# Recognition of an Acinetobacter DUF2283 protein by an antibody Fv

The surface covered by the antibody on its target, a DUF2283 domain-containing protein from Acinetobacter, consisted of strands with exposed hydrophobic side chains, an aspartate-rich stretch, and helical segments bearing tyrosines. All structures and binding effects described here were computed rather than measured, and may be mistaken.

Target sequence: MGINIYYDSADKTIALEFYEPAQVAFNGIEIFNISASEAYKLMASLDKDIAIDGDGLTSFKFGIGVYEPNYEEEPFLPVEAIIIFIEGYYD

Starting antibody: VH: QVQLVQSGAEVKKPGASVKVSCKASGYGSTVAAAHWVRQAPGQGLEWMGYIRLLNGYTKYAQNFQDRVTMTRDTSISTAYMELSRLRSDDTAVYYCARMSLSEDDDNEFHYWGQGTTVTVSS VL: DIVMSQSPSSLSASVGDRVTITCKSSQSIFYSIIEINMLAWYQQKPGKSPKLLIYWASDRASGVPDRFSGSGSGTDFTLTISSLQPEDFATYYCQQLLSSYTFGQGTKLEIK

The two are predicted to dock like this:
């Protein structure tokens, strides 16, 4: 199904990780139908405060991260994962 | 606020291994990479690699690839760095760090642990 | 790995002086996707963890005094302290954040 679910030590869900064959759209665009380079540009255009960390981009504004661990070698392939996360905003 | 708390100092003999832990807490800690940087006495900073806390993806500096292993436990937001086949020139302070950067609030996303002193002596 | 070369290795200066530290990368560290230079500057005092001063070559980190500024692009970068203060005694490092996160060798600033 292309989904991983991550939990904290109290068994609360902290993130969902999606990968192919899952179908995920953001701003009307199916993320796995565009290149990693295009996904990164889309995220950066929508969140001017995008966080850069490792080989990925995270939007805390939207609670979304996109990740391509082999970006340097394969920037034209889709991202490996898109992460939807629950942050400490909801203490 | 993100905080990074590392395990205590270690004294090791040549040929042994050391495993240092780094517990991350605060906003966004589980989606961040934990970077490892060491500093030998009187020397500069040397990047060793990173691990993403959520999914465990690693990237190692070329100089450490054959001796370093980074692991994590996502449920307790803890990263580990293990350096094997220690030699005396591995004596250093080992830092974990989060190096996420954004325009909004960089102090929330960029933090260093307190450092862990590892001493390798016969 | 991208090599970062800092200059000078050390310098001595007086309170009130303007000081300049340079950092040169072995290849461009411009991140074309979002059009930023992937360079950070750190201050480290003896016995302490490094502290971020400047990121993306020119953006000052929160709480960093405005006497600290960064400039440059591509391969050539500069940290400037416009009026040196006694608390600025430290070692300064540049770091590229594009690939393998390498540091410069450091610049030790001694205040006379």
């Amino acid at each position: 199904m292309g989904i991983n679910i991550y939990y904290d030590s109290a068994d609360k869900t902290i993130a969902l990780e999606f990968y192919e064959p899952a179908q995920v759209a953001f701003n009307g665009i199916e993320i796995f139908n565009i290149s990693a380079s295009e996904a990164y540009k889309l995220m950066a255009s929508l969140d001017k405060d995008i966080a850069i960390d490792g080989d990925g981009l995270t939007s805390f504004k939207f609670g979304i991260g996109v990740y391509e661990p082999n970006y340097e070698e394969e920037p034209f392939l889709p991202v490996e994962a898109i992460i939807i996360f629950i942050e400490g905003y909801y203490d | 606020q993100v905080q990074l708390v590392q395990s205590g100092a270690e004294v090791k003999k040549p040929g042994a291994s050391v495993k240092v832990s780094c517990k991350a807490s605060g906003y966004g800690s589980t989606v961040a990479a934990a970077h490892w940087v060491r500093q030998a006495p009187g020397q500069g900073l040397e990047w060793m690699g990173y691990i993403r806390l959520l999914n465990g993806y690693t990237k190692y500096a070329q100089n450490f690839q054959d001796r370093v292993t980074m692991t994590r436990d996502t449920s307790i937001s803890t990263a580990y760095m293990e350096l094997s086949r220690l030699r005396s020139d591995d004596t250093a302070v080992y830092y974990c760090a989060r190096m996420s950067l954004s325009e909004d609030d960089d102090n929330e996303f960029h933090y260093w642990g307190q450092g862990t002193t590892v001493t390798v002596s016969s | 790995d991208i090599v970062m070369s800092q200059s000078p290795s050390s310098l001595s200066a007086s309170v009130g002086d303007r000081v300049t530290i340079t950092c040169k990368s072995s290849q461009s560290i411009f991140y074309s996707i979002i059009e930023i230079n992937m360079l950070a500057w750190y201050q480290q005092k003896p016995g302490k963890s490094p502290k971020l001063l400047i990121y993306w070559a020119s953006d000052r980190a929160s709480g960093v005094p405005d006497r600290f500024s960064g400039s440059g692009s591509g391969t050539d970068f500069t940290l400037t302290i416009s009026s040196l203060q006694p608390e600025d005694f430290a070692t300064y490092y540049c770091q590229q954040l594009l690939s393998s996160y390498t540091f410069g060798q450091g610049t030790k600033l001694e205040i006379k």

Residues are numbered sequentially along each chain. Those marked heavy or light belong to the antibody, and all others to the target. Each mutant was built on the best design so far, called the template, and compared with it.

It seemed from the prediction that heavy Leu54Glu + heavy Lys59Arg + heavy Glu103Tyr + light Ile33Leu, placed in the starting template, was unfavorable to binding. Heavy Leu54 had rested against Tyr6, Ala15 and Ile83, whereas glutamate put a charge beside the nonpolar Ile83 and Phe85, probably at a cost in desolvation. Heavy Arg59 lost the lysine's salt bridges to Asp55 and Glu72, and the antibody shifted on the target.

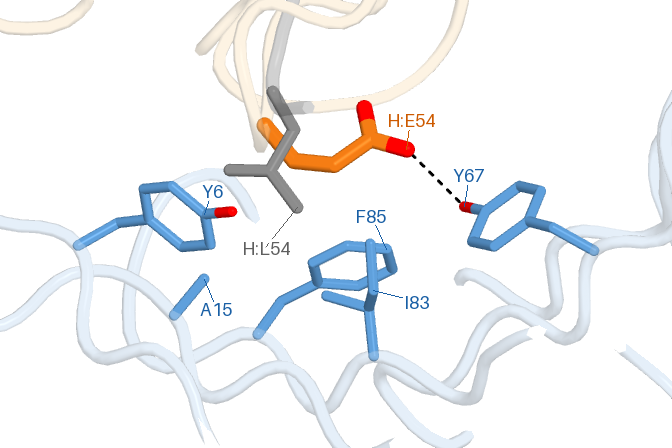
Heavy Leu54Glu is shown near Ile83 and Phe85, with the old side chain gray, the new one orange and target residues blue. Each close-up shows one of several predicted models, with close polar atoms joined by dashes; the text follows the consensus of the predictions, so the two can differ.

The heavy Tyr27Ile + heavy Lys59Arg + heavy Ser100Val + heavy Leu101Tyr mutant was predicted to bind worse. It could not be placed reliably, so its contacts were unknown. The replacements removed a ring that had lain against Phe60, Glu87 and Tyr89 and a hydroxyl bonded to Asp53, either of which may have mattered.

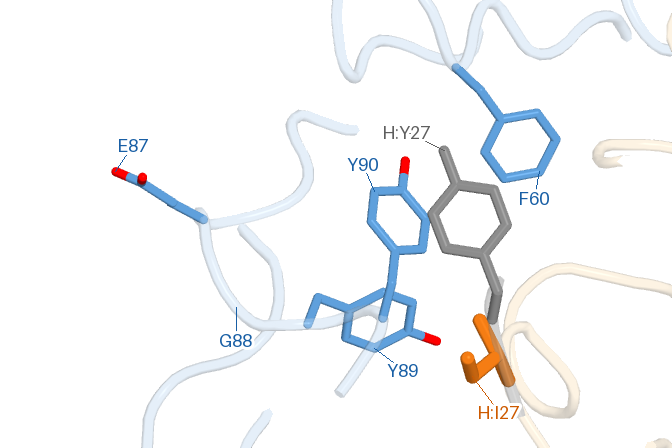
Heavy Tyr27Ile is shown with Phe60, Glu87 and Tyr89.

Heavy Asp104Asn + light Ile33Tyr was expected to render the antibody more potent at binding, and this mutant became the template. Heavy Asn104 still touched Asp49 but no longer opposed it with a like charge. Light Tyr33 met Ser37 and Lys41, where isoleucine had met Tyr40, Lys41 and Tyr71. Relief of repulsion was a plausible benefit, although neither replacement was tested alone.

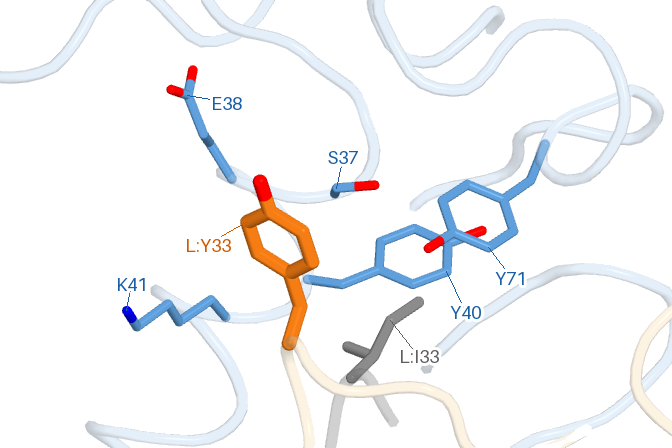
Light Ile33Tyr is shown with Ser37, Tyr40 and Lys41.

Should heavy Ser29Asn + heavy Tyr50Ala + heavy Tyr57Trp be adopted, the calculation indicated, the target would be held far more weakly. No dependable model of the complex emerged. Heavy Tyr50 had both covered and hydrogen-bonded to Gly54 and Asp55, roles that a methyl group was unlikely to fill.

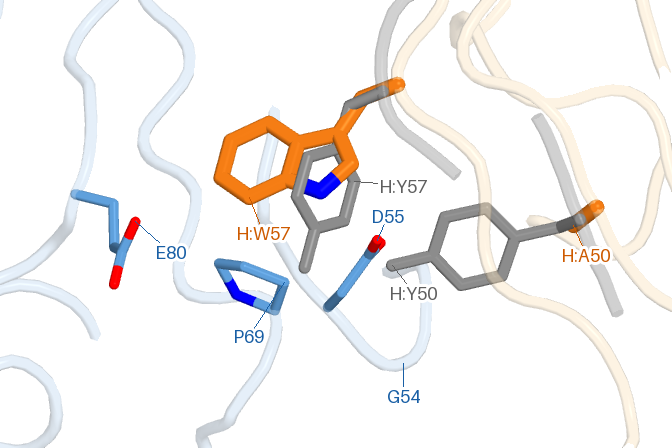
Heavy Tyr57Trp and heavy Tyr50Ala are shown with Gly54, Asp55 and Pro69.

It seemed that heavy Tyr57Met + light Tyr31Asn + light Tyr33Phe, modelled in the template, was strongly unfavorable to binding. Heavy Met57 preserved the contact with Pro69. Light Tyr31, however, had spanned Tyr40 and Tyr71, while asparagine reached only Tyr71, and light Phe33 kept Ser37 but lost Lys41. Thinner coverage of the helical patch may have contributed.

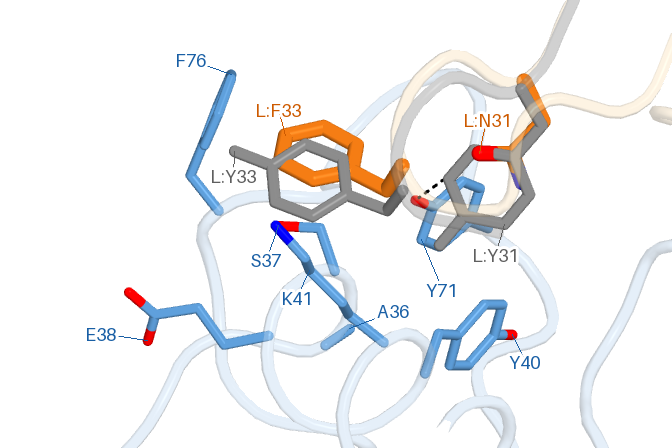
Light Tyr33Phe and light Tyr31Asn are shown with Ser37, Tyr40 and Tyr71.

The heavy Thr30Asn + heavy Asn55Phe + heavy Phe109Ile + light Tyr31Lys mutant was computed to bind worse. Heavy Phe55 reached Ile83 but gave up the hydrogen bond to Glu17. Heavy Ile109 fell away from Phe60, and light Lys31 left Tyr40 and Tyr71, so polar and aromatic contacts were lost together.

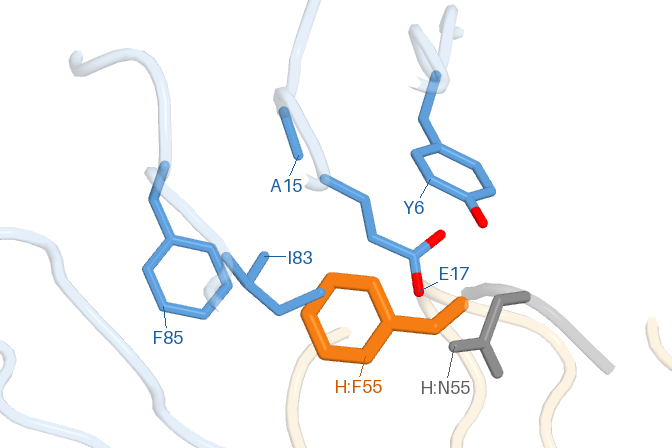
Heavy Asn55Phe is shown with Tyr6, Glu17 and Ile83.

Heavy Lys59Gln + heavy Ser100Arg + light Tyr33Arg + light Tyr101Ile was predicted to render the antibody far less potent at binding. Its position on the target was too uncertain to interpret. In the template, heavy Lys59 had paired with Asp55, the small heavy Ser100 had fitted against Asp53, and light Tyr101 had bonded to the backbone of Gly54 and Asp55. Recognition of this acidic stretch may therefore have failed at several points.

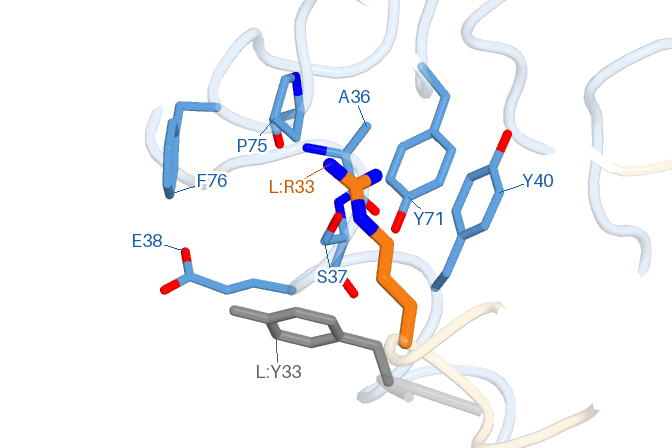
Light Tyr33Arg, laid onto the template's pose, is shown with Ser37, Tyr40 and Tyr71.

Should heavy Thr30Leu + heavy His110Asn be adopted, the prediction ran, the target would be held about equally tightly. Heavy Leu30 settled against Ile14 and Tyr89, where threonine had only grazed Tyr89, while heavy position 110 made no lasting contact in either form. Other contacts came and went, and the template was retained.

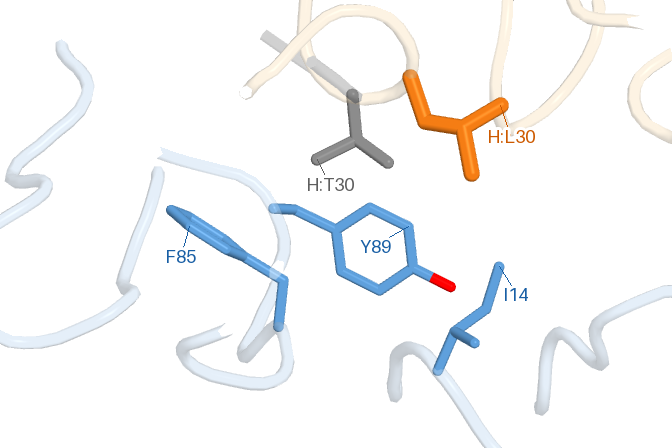
Heavy Thr30Leu is shown with Ile14 and Tyr89.

It seemed that heavy Ala33Pro + heavy Glu103Leu + heavy Phe109Tyr + light Ser99Asn, modelled in the template, was favorable to binding, and all four were carried forward. Heavy Tyr109 kept the contact with Phe60, added Ala51 and hydrogen-bonded to the Asp49 backbone. Heavy Leu103 put a hydrocarbon against Ile52 in place of a scarcely engaged carboxylate near an acidic surface. These gains may have outweighed heavy Pro33 trading a backbone hydrogen bond to Asp53 for simple packing, and light Asn99 drawing back from Glu72.

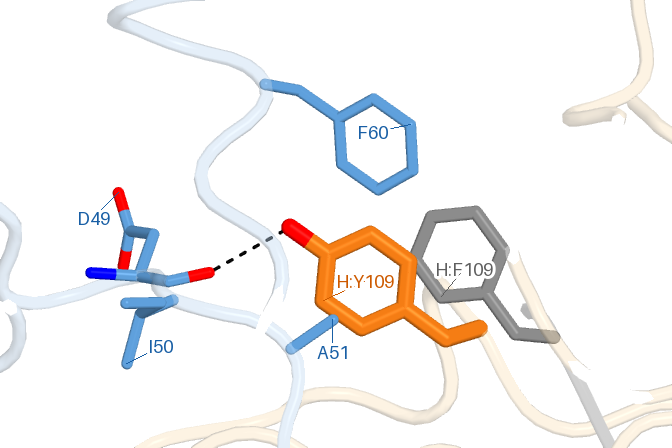
Heavy Phe109Tyr is shown with Asp49, Ala51 and Phe60.

The heavy Pro33Ala + heavy Tyr57Phe + heavy Met99Gly + light Tyr33Arg mutant was predicted to bind far worse. Light Arg33 formed a salt bridge with Glu68 but abandoned Tyr71 and Pro75, which the tyrosine touched in this template. Heavy Ala33 and heavy Gly99 both lost touch with Asp53, and glycine may also have loosened the third heavy loop. The new ion pair evidently did not compensate.

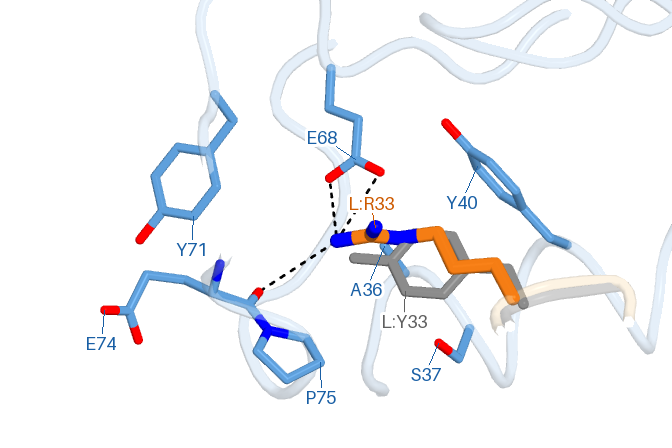
Light Tyr33Arg is shown with Glu68, Tyr71 and Pro75.

Heavy Thr30Leu + heavy Ala32Leu + light Phe30Tyr was expected to render the antibody more potent at binding, and this mutant became the template. Heavy Ala32 had made no lasting contact, whereas leucine reached a largely nonpolar patch formed by Ala51, Thr58 and Phe60. Heavy Leu30 only brushed Ile14, and light Tyr30 only brushed Tyr71. Filling the patch was a reasonable explanation, though no mutant isolated it.

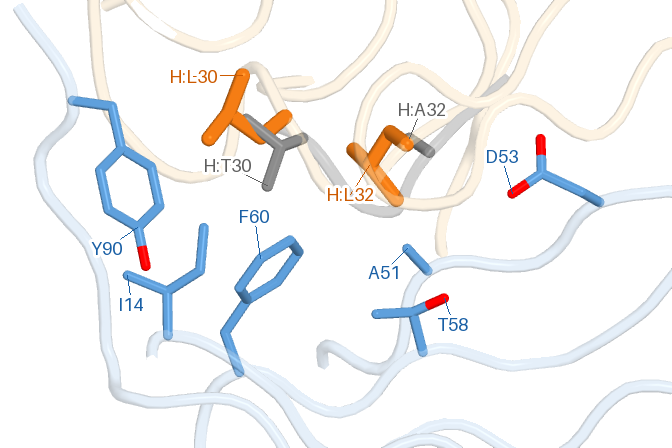
Heavy Thr30Leu and heavy Ala32Leu are shown with Ile14, Ala51, Thr58 and Phe60.

Should heavy Val31Ile + heavy Ser100Ala + heavy Asn107Val be adopted, the model suggested, the target would be held about as tightly, so the template stood. Heavy Ile31 covered Thr58, Phe60 and Phe85 just as valine had. Heavy Ala100 lost the hydrogen bond to Asp53, perhaps offset by the new contact of heavy Val107 with Asp49.

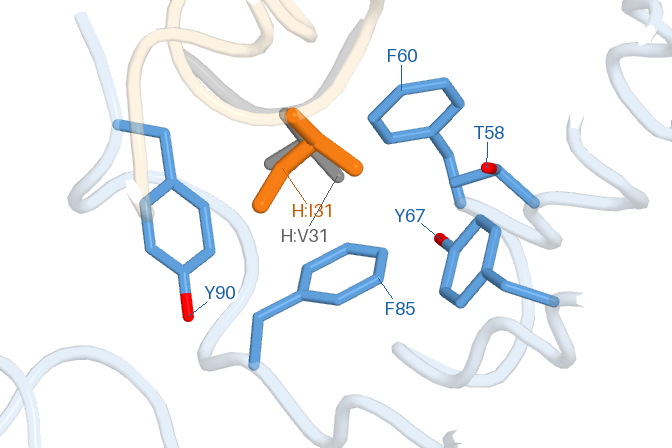
Heavy Val31Ile is shown with Thr58, Phe60 and Phe85.

It seemed that heavy Ser100Ala + heavy Leu101Tyr + light Tyr31Leu + light Ser32Phe, modelled in the template, was unfavorable to binding. Light Leu31 lost both packing and a hydrogen bond with Tyr40, and light Phe32 lost the serine's hydrogen bonds to Tyr71. Because heavy Ala100 had just been tolerated and heavy Tyr101 kept its backbone bond to Ile52, the light-chain losses were the likelier cause.

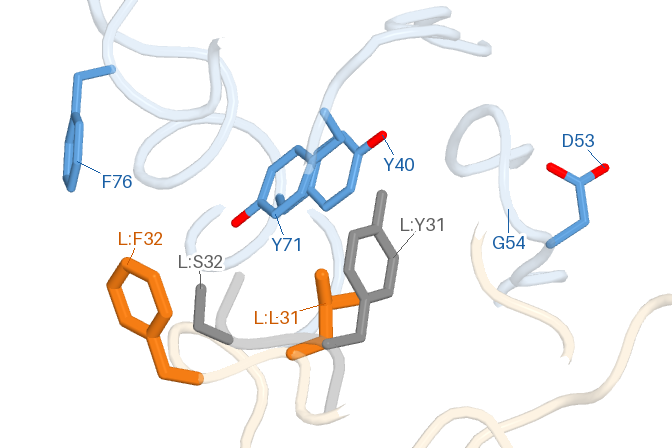
Light Tyr31Leu and light Ser32Phe are shown with Tyr40 and Tyr71.

The heavy Met99Leu + heavy Leu101Tyr mutant was computed to bind about as well as the template and was not kept. Heavy Leu99 skimmed Asp53, as methionine had. Heavy position 101 still held Ile52 backbone to backbone, an interaction that requires no particular side chain.

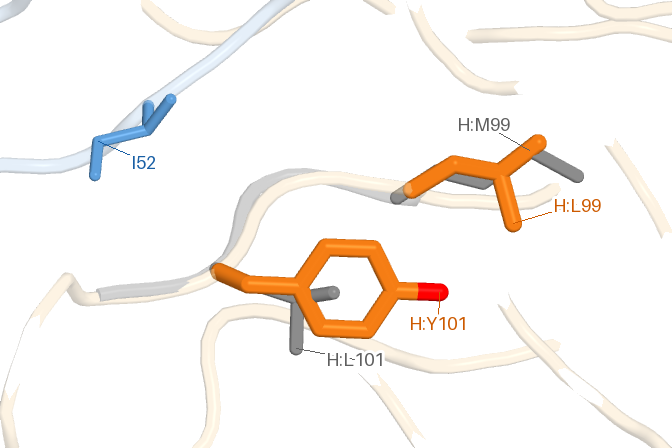
Heavy Leu101Tyr and heavy Met99Leu are shown with Ile52.

Heavy Val31Leu + heavy Leu101Val + light Trp56Gln was predicted to leave the antibody about equally potent at binding, and the template remained. Heavy Leu31 kept Phe60 and Phe85 but not Thr58, heavy Val101 preserved the backbone bond, and light Gln56 largely withdrew from Ile52. New contacts from heavy Leu103 to Ala44 and Lys48 may have made up the difference.

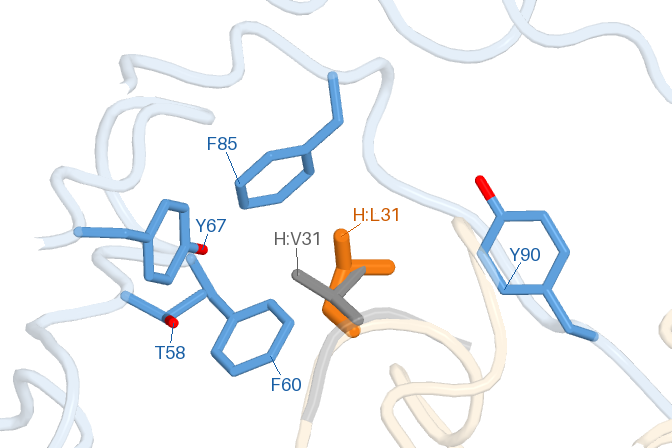
Heavy Val31Leu is shown with Thr58, Phe60 and Phe85.

Should heavy Arg52Phe + heavy Leu54Phe + heavy Asn55Tyr + heavy Asn104His be adopted, the calculation indicated, the target would be held more weakly. The rings at heavy positions 54 and 55 touched more of the target, including Ile83. Yet the salt bridges from heavy Arg52 to Asp53 and Asp55 vanished, as did the hydrogen bonds from heavy Asn55 to Glu17 and from heavy Asn104 to Lys48 and Asp49. Broader packing apparently could not replace matched polar partners.

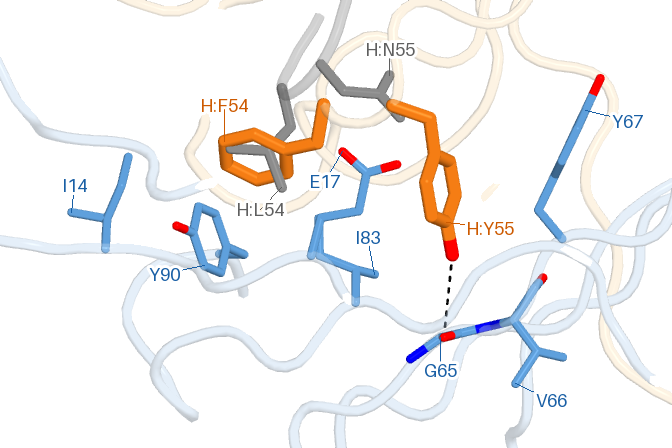
Heavy Leu54Phe and heavy Asn55Tyr are shown with Ile14, Glu17, Tyr67 and Ile83.

It seemed that heavy Leu101Tyr + heavy Ser102Thr, modelled in the template, was of little consequence for binding, and neither was adopted. The backbone bond to Ile52 survived again, and threonine leaned on Asp49 as the chemically similar serine had.

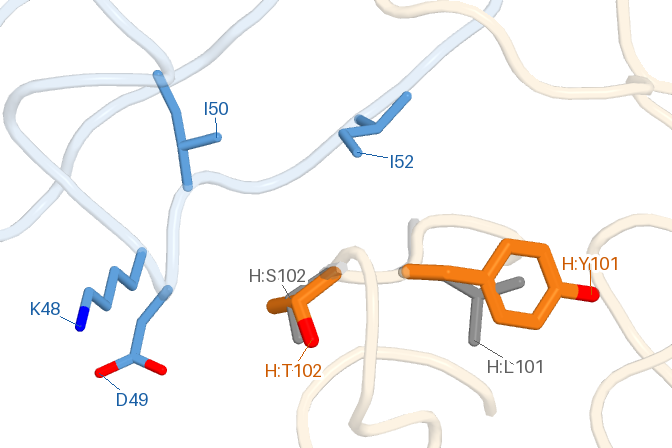
Heavy Ser102Thr and heavy Leu101Tyr are shown with Asp49 and Ile52.

The heavy Leu30Thr + light Tyr33Leu mutant was predicted to bind worse. Heavy position 30 was peripheral with either side chain. Light Tyr33 had stretched across Ala36, Ser37, Tyr40, Tyr71 and Pro75, whereas leucine reached only Ser37 and Tyr71, suggesting that this site suited a broad ring.

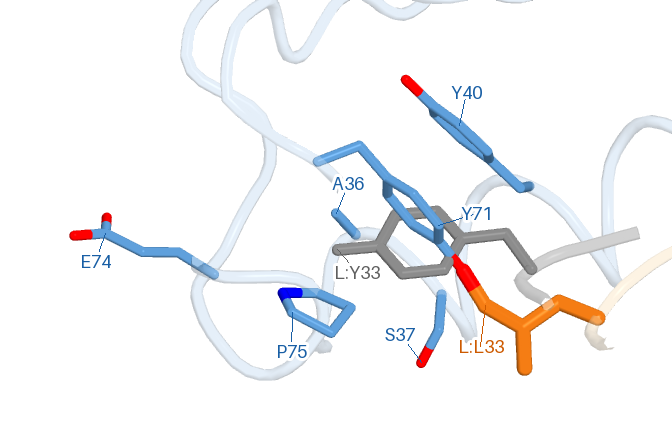
Light Tyr33Leu is shown with Ala36, Ser37, Tyr40, Tyr71 and Pro75.

The best design overall thus carried heavy Thr30Leu + heavy Ala32Leu + heavy Ala33Pro + heavy Glu103Leu + heavy Asp104Asn + heavy Phe109Tyr + light Phe30Tyr + light Ile33Tyr + light Ser99Asn. It was predicted to bind far better than the starting antibody, and its interface was modelled with confidence.

Final antibody: VH: QVQLVQSGAEVKKPGASVKVSCKASGYGSLVLPAHWVRQAPGQGLEWMGYIRLLNGYTKYAQNFQDRVTMTRDTSISTAYMELSRLRSDDTAVYYCARMSLSLNDDNEYHYWGQGTTVTVSS VL: DIVMSQSPSSLSASVGDRVTITCKSSQSIYYSYIEINMLAWYQQKPGKSPKLLIYWASDRASGVPDRFSGSGSGTDFTLTISSLQPEDFATYYCQQLLNSYTFGQGTKLEIK

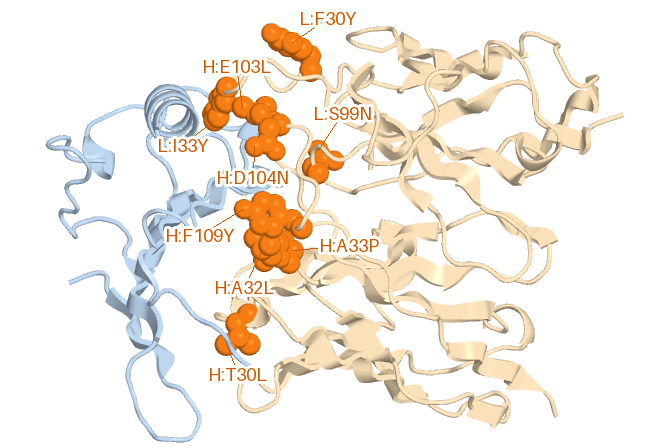
The final complex is shown with the target pale blue, the antibody pale orange and the side chains that differ from the start as orange spheres.

Since the replacements came in groups, the preferences of single positions remained inferences. On the target's nonpolar surface, the predictions favored aliphatic side chains at heavy 31 and 32 near Phe60, leucine at heavy 54 near Ile14 and Ala15, and leucine at heavy 103 against Ile52, with tyrosine at heavy 109 supplying both packing and a hydrogen bond. At the target's acidic residues they favored complementary partners: arginine at heavy 52, tyrosine at heavy 50, and asparagine at heavy 55 and 104, with light Tyr101 bonding to the Gly54 backbone. Around Tyr40 and Tyr71 they favored light Tyr31, light Ser32 and light Tyr33.

Heavy position 31 accepted valine, isoleucine or leucine, and heavy position 101, which bound through its backbone, accepted leucine, valine or tyrosine. The predictions disfavored designs that placed a carboxylate beside Asp49 or against the hydrophobic strands, exchanged matched polar groups for bulk, or removed the tyrosines at light 31 and 33.